# Designing a minibinder for a Catenulispora Sel1-like repeat kinase

A phenylalanine sits near the end of a target helix, its greasy ring flanked by charged side chains. It marks our site on a Sel1-like repeat-containing serine/threonine protein kinase from Catenulispora, of which this sequence may be one domain. Nothing here is tested at the bench: every structure and every effect on binding is a model's prediction.

Target: MWHLHEQEHIARWQAAAADGDIEAMLHLAHAAKHHDPAEAERWLRTATDLGSLEAAHKLGVMLCHRGDPETGEDFVHRAAIGGYQDAIATMGQFCERRGDLEGADAWFCKVSADDDSS

Starting 64-residue binder: SEAEIIERLMPLLKAEMRRRGVEVSPENDRLKRHLLMAYREKGYTPEQSVQKAAAWAEKYPVTL

Backbone model:
Amino acid sequence: MWHLHEQEHIARWQAAAADGDIEAMLHLAHAAKHHDPAEAERWLRTATDLGSLEAAHKLGVMLCHRGDPETGEDFVHRAAIGGYQDAIATMGQFCERRGDLEGADAWFCKVSADDDSS
Amino acid sequence: SEAEIIERLMPLLKAEMRRRGVEVSPENDRLKRHLLMAYREKGYTPEQSVQKAAAWAEKYPVTL
Repeated sequence: MWHLHEQEHIARWQAAAADGDIEAMLHLAHAAKHHDPAEAERWLRTATDLGSLEAAHKLGVMLCHRGDPETGEDFVHRAAIGGYQDAIATMGQFCERRGDLEGADAWFCKVSADDDSS
Repeated sequence: SEAEIIERLMPLLKAEMRRRGVEVSPENDRLKRHLLMAYREKGYTPEQSVQKAAAWAEKYPVTL
């Protein structure tokens, strides 16, 4: 029997996303990102509108990659201000790539860690 | 010096990340140094700092 793991997960995620499940939206965006980037973007925008900092970060990175760095960095910055650790690191990487090493260090200092898992 | 300690810890951190199945990218080396420095500043030993930074990388994979 042929395994359809991704297809089975997609159907389950579509049902959950229809009910507003943000994590399901993130899974659907990840599943679509290479073969239907417009669908991936739609899920990330929906999750962002519902308050997902992870979605805002992923959407921002996608937009930067697509050649819209002004809009993309704004989404990443919003996620970083909200405390999403990957977004804080990404802001530092943006600074580093443009040669702003002081700005990069300022952002990277903010990823210094929680001592407790939660 | 602390900078020399951090540089000696970099290959150990990369090895520990690989052991945990975390992607290791040289483009993130500045971030890795900052993580190691941050844990060192909190008073962790060099060995503890490597473990803490690797755990952080597992929990918060950075993507671009």

That phenylalanine is the target's F108. The binder's second helix lays R30, L31 and H34 against it, then runs toward the target loop at V111 to D114. The binder's tail, Y60 to L64, lies along target Q85, A89, T90 and Q93. Each design mutates the template, meaning the best binder so far, and is compared with it.

## E27Q/L31T

Problem: What happens to binding if we go with E27Q/L31T?

Solution: Predicted binding gets much weaker, and the complex cannot be modelled reliably. Binder E27, in a loop, only grazes target E96, whereas L31 in helix 2 rests on target A89, F108 and V111. Small, polar threonine probably covers that nonpolar patch poorly, though either mutation could be responsible.

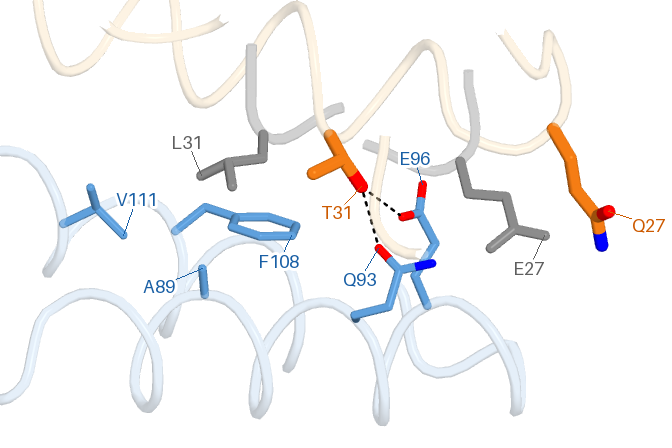
E27Q/L31T near target E96, F108 and V111, with old side chains gray, new ones orange and target residues blue. Only one of the repeated predictions is pictured each time, with dashes for its possible hydrogen bonds; the text goes by what most predictions agree on, which may be fewer bonds.

## Y60H

Problem: Is the Y60H variant a weaker or stronger partner for the target?

Solution: Stronger, the prediction says. This tail position trades target Q85 for D86, whose carboxylate may suit a compact hydrogen-bond donor like histidine. Binder E27 also gains a salt bridge to target R97, and binder L64 reaches target H65. Y60H enters the template.

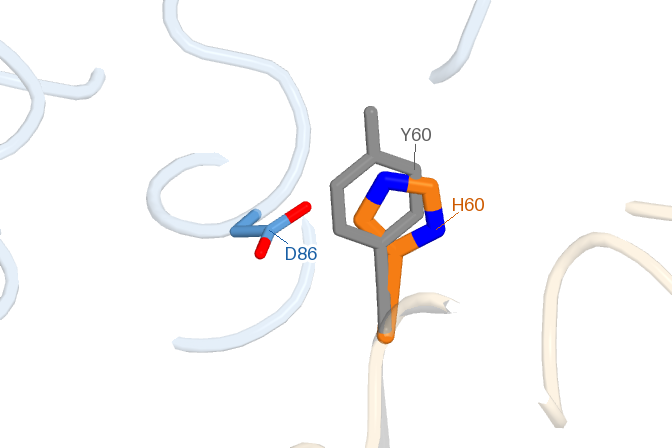
Y60H beside target D86, with the old binder laid onto the new pose.

## L64F

Problem: What does L64F do to affinity for the target?

Solution: It leaves predicted affinity about unchanged. The terminal leucine touches target V61, H65, T90 and F94, and its backbone hydrogen-bonds to R97. Phenylalanine holds none of these, and binder E27 loses its salt bridge. New contacts from binder K42 to target A113 may compensate. The template keeps L64.

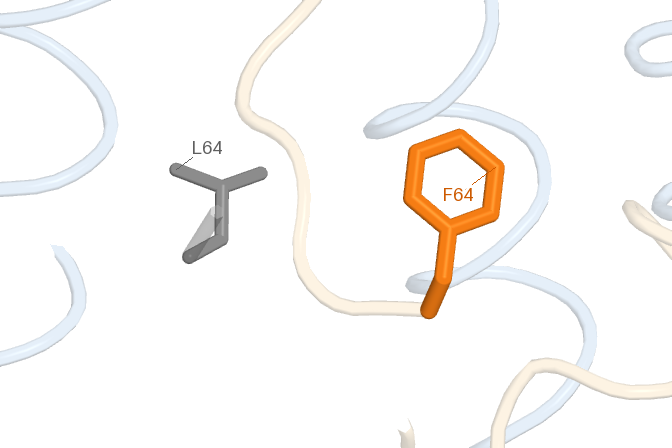
L64F, with the old binder laid onto the new pose and no target residue close enough to draw.

## R30K/K42V

Problem: What happens to binding with R30K/K42V?

Solution: It is predicted to fall sharply, leaving no trustworthy pose. Both positions are in helix 2. R30 lies across target E96, L101 and F108 and forms a salt bridge with D105, while K42 has no lasting contact. Lysine lacks arginine's flat, broad tip, and valine favors helices less than lysine, so both mutations are suspects.

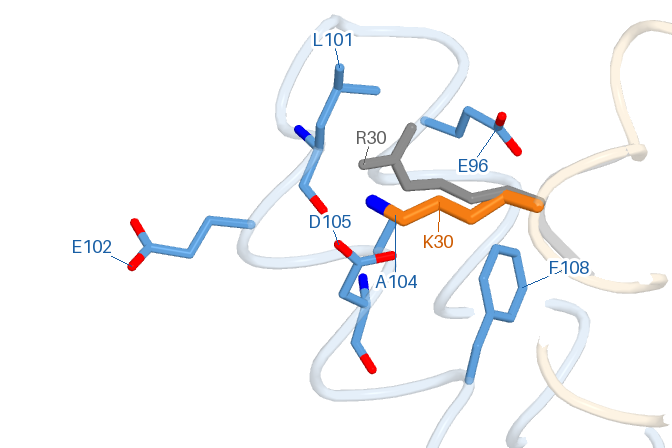
R30K near target E96, L101, D105 and F108, with the variant laid onto the earlier pose.

## E27Y/R30K

Problem: Does E27Y/R30K make a weaker or stronger partner?

Solution: Weaker, by the model's account. K30 keeps arginine's contacts, salt bridge included, so lysine can fit here. Y27 gives up the salt bridge to target R97 and merely brushes E96, and binder H34 stops packing against target D105. New binder contacts with target A113 to D115 apparently fail to make up the difference.

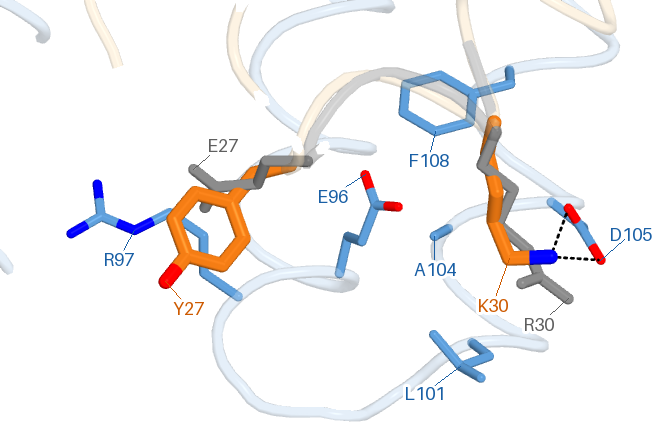
E27Y/R30K near target E96, R97, D105 and F108.

## N28Y/L64Q

Problem: What does N28Y/L64Q do to affinity?

Solution: Computed affinity hardly moves. In the loop before helix 2, tyrosine replaces asparagine's hydrogen bond to target Q93 with packing against the same residue. Q64 lets go of the target, while binder K42 meets target A113. Leucine's contacts again look dispensable, although opposing effects could cancel. Neither mutation is kept.

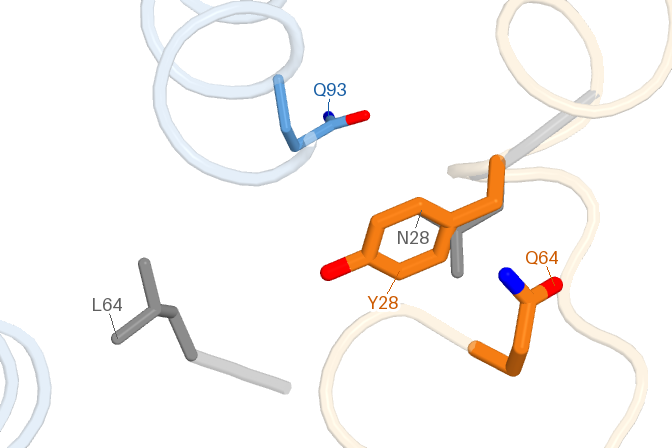
N28Y/L64Q with target Q93, the old binder laid onto the new pose.

## N28D/V62A

Problem: What happens to binding if we choose N28D/V62A?

Solution: It gets far weaker in the prediction, and the binder's placement becomes uncertain. Aspartate cannot donate a hydrogen bond to target Q93 as asparagine can, and it adds negative charge near target E96. Alanine trims a tail side chain that lightly touches target A89, T90 and Q93. Their effects cannot be separated.

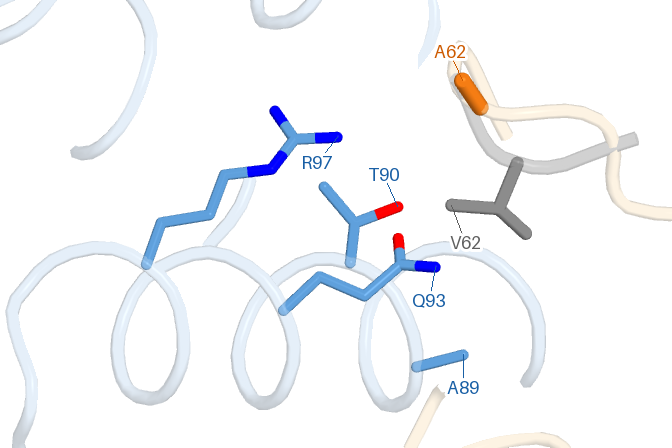
V62A near target A89, T90 and Q93, with the variant laid onto the earlier pose.

## E27I

Problem: Is the E27I variant a weaker or stronger partner?

Solution: Much weaker, it appears from modelling, which finds no convincing complex. Isoleucine cannot pair with target R97. Yet the L64F design loses that salt bridge at little cost, so the contact alone does not explain this. A branched, greasy residue may also disturb the binder's loop.

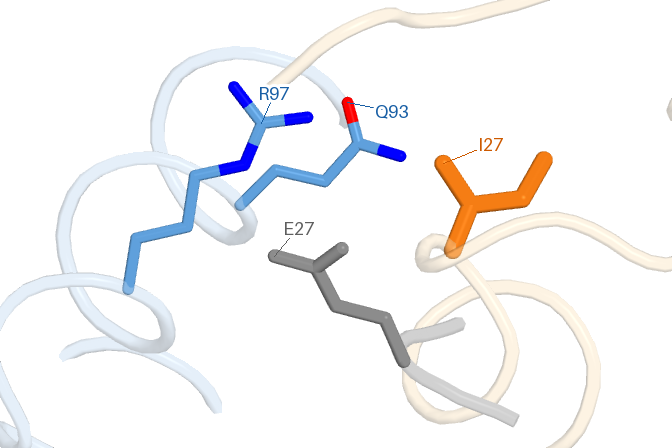
E27I near target Q93 and R97, with the variant laid onto the earlier pose.

## R30N/L64I

Problem: What does R30N/L64I do to affinity?

Solution: It lowers predicted affinity greatly, with no dependable pose. Asparagine is short and neutral, unlikely to span target L101 and F108 while engaging D105. Because the tail tolerates other replacements of L64, position 30 is the likelier cause.

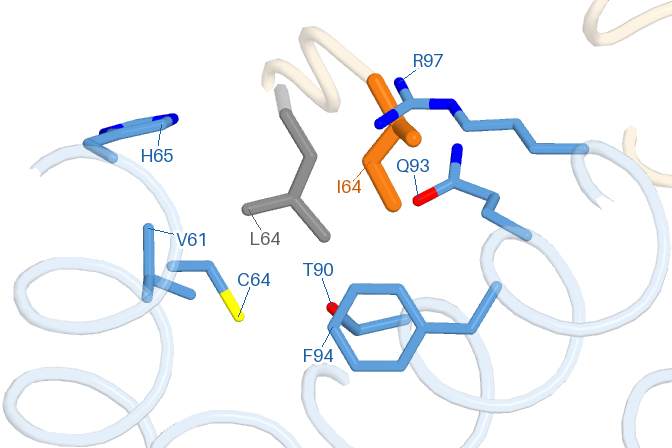
L64I near target V61, H65, T90 and F94, with the variant laid onto the earlier pose.

## R30K/L31F

Problem: What happens to binding with R30K/L31F?

Solution: Modelled binding drops steeply, and the interface is left unresolved. Both original side chains lean on target F108, and L31 also meets A89. Changing these neighbors together may upset their shared fit, but we cannot judge phenylalanine on its own.

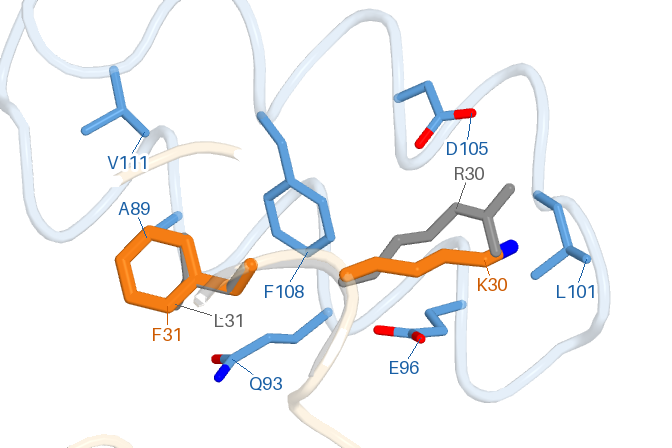
R30K/L31F near target A89, D105 and F108, with the variant laid onto the earlier pose.

## L35E/H60N

Problem: Does L35E/H60N give a weaker or stronger partner?

Solution: A far weaker one is predicted, without a reliable arrangement on the target. Glutamate puts a charge in helix 2 where leucine skims nonpolar target V111. Asparagine removes the ring that rests on target D86. Either could be costly.

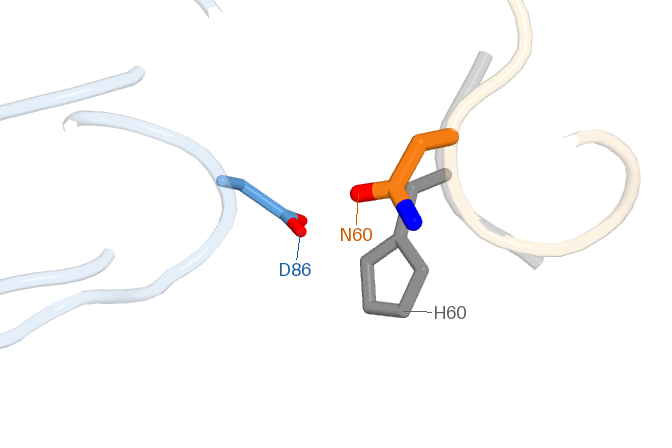
H60N beside target D86.

## R30Y/L64F

Problem: What does R30Y/L64F do to affinity?

Solution: Expected affinity falls a long way, and the model cannot settle on a pose. L64F alone is about neutral, which points to R30Y. Tyrosine offers packing surface but no positive charge for target D105.

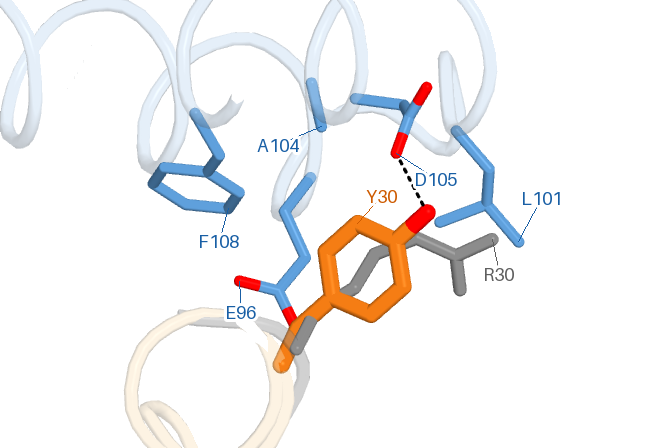
R30Y near target E96, L101, D105 and F108.

## N28Y/L31Y

Problem: What happens to binding if we go with N28Y/L31Y?

Solution: Predicted binding improves greatly. Y28 packs against target Q93, and Y31 keeps target A89 and F108 while reaching V111, plausibly covering the patch more fully. Binder W56 shifts from target V111 to Q85 and A113, binder K42 hydrogen-bonds to the target backbone at S112, and binder L64 leaves target V61 and H65. The earlier neutral result with N28Y/L64Q hints that Y31 matters more, but neither tyrosine is tested alone. Both join the template.

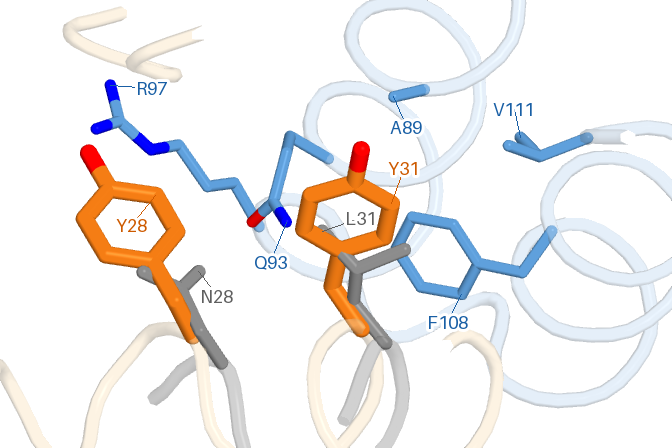
N28Y/L31Y near target A89, Q93, F108 and V111.

## A38K/T63V

Problem: Is the A38K/T63V variant a weaker or stronger partner?

Solution: Stronger, according to the model. In helix 2, alanine scarcely reaches target V111, whereas lysine packs against A113 and hydrogen-bonds to the backbone of C109. That residue ends a target helix, where free carbonyls can welcome a positive charge. In the tail, V63 keeps threonine's backbone hydrogen bond to target H65 and adds nonpolar contact with target V61. Binder W56 regains target V111 as Y31 releases it. The mutations share the credit and both are carried forward.

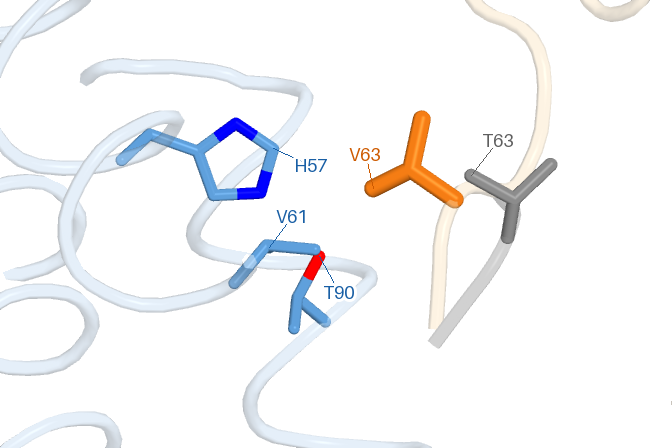
T63V near target H57, V61 and T90.

## I5T/M17Q

Problem: What does I5T/M17Q do to affinity?

Solution: It leaves the predicted affinity roughly where it is. Both positions belong to helix 1, and neither holds the target before or after becoming polar. Binder Y31 and V62 pick up target V111 and Q93, respectively, without evident benefit. The template stands.

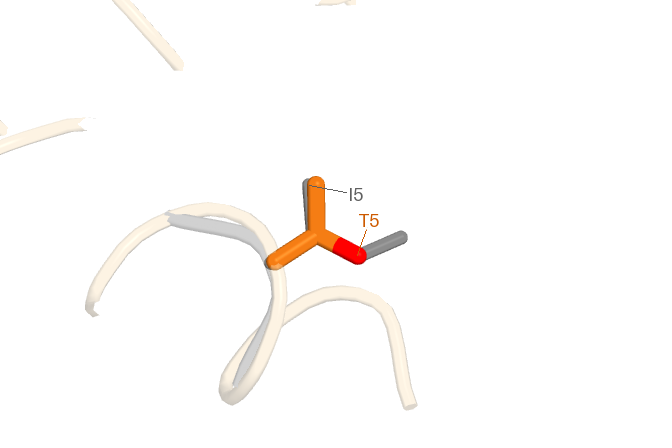
I5T, with no target residue close enough to draw.

## A57N

Problem: What happens to binding with A57N?

Solution: Nothing much, in the prediction. Neither side chain at this helix 3 position engages the target. The binder's tail loses backbone hydrogen bonds to target H65 and R97, while binder E27 gains contact with target Q93 and Y31 with V111, perhaps an even trade. We keep alanine.

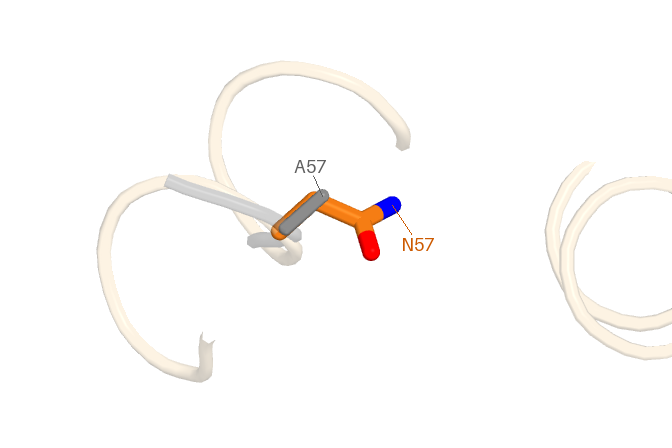
A57N, with no target residue near enough to show.

## Y39W/V63I

Problem: Does Y39W/V63I make a weaker or stronger partner?

Solution: Weaker, the computation suggests. In helix 2, tryptophan packs against target A113 and D114 but loses tyrosine's hydrogen bond to the A113 backbone. I63 reaches target H57 as well as V61 but loses the backbone bond to H65. Extra bulk may be a poor exchange for those bonds, even with binder K38 gaining contacts at target C109 and V111.

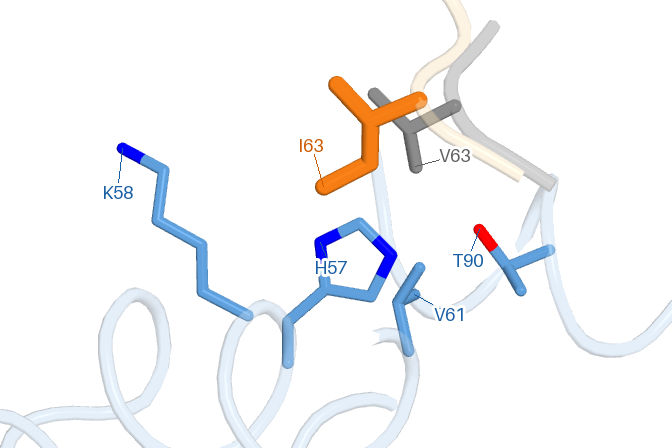
V63I near target H57, V61 and T90.

## R18K

Problem: What does R18K do to affinity?

Solution: Modelled affinity stays about level. The swap preserves a positive charge in helix 1, with no lasting target contact either way. Binder K59 and H60 newly reach target D116, to no clear advantage, so R18 stays.

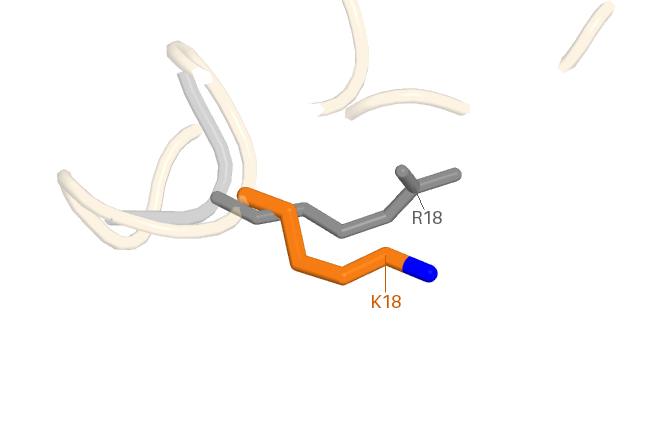
R18K, with no target residue close enough to draw.

## H34Q

Problem: What happens to binding if we choose H34Q?

Solution: Predicted binding gets weaker. From helix 2, histidine packs against target D105 and F108 and hydrogen-bonds to D105. Glutamine retains only F108. Binder Y31 and K38 add contacts around target C109 and V111, but losing D105 seems to outweigh them.

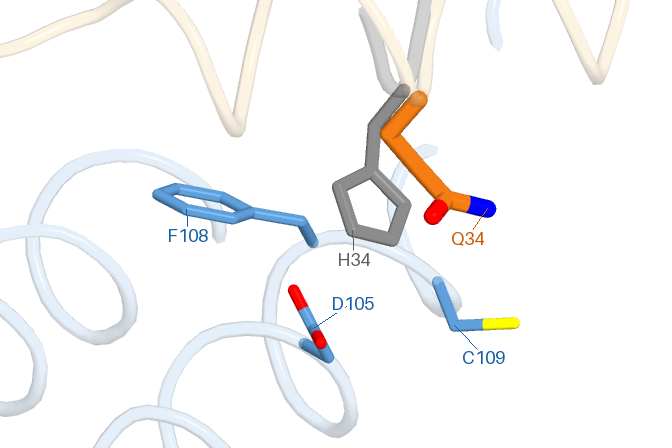
H34Q near target D105, F108 and C109.

## What this target wants

The best design carries N28Y/L31Y/A38K/Y60H/T63V. It is predicted to bind far better than the starting binder, with a confidently modelled interface.

Best binder: SEAEIIERLMPLLKAEMRRRGVEVSPEYDRYKRHLLMKYREKGYTPEQSVQKAAAWAEKHPVVL

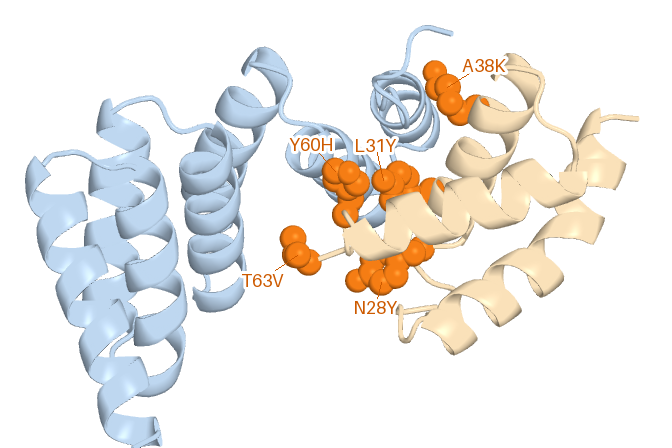
The whole final complex, with the target pale blue, the binder pale orange and side chains that differ from the start as orange spheres.

The predictions favor a core built around target F108 and D105: long, positive arginine at binder position 30, tyrosine at 31 over target A89 and F108, and histidine at 34 bonding to D105. Beside this core, they favor glutamate at 27 facing target R97 and tyrosine at 28 against Q93.

Farther out, the preferred binder uses K38 and Y39 to hydrogen-bond to the target backbone at C109 and A113, with W56 packed against the adjoining loop. Its tail offers histidine at 60 to target D86 and a modest nonpolar valine at 63 to target V61. Binder positions 5, 17, 18, 57 and 64 tolerate some substitution.

The predictions argue against neutral residues at binder positions 27 and 30, and against glutamine at 34. From paired mutations, they more tentatively discourage lysine at 30, threonine at 31, acids at 28 or 35, and extra bulk at 39 and 63.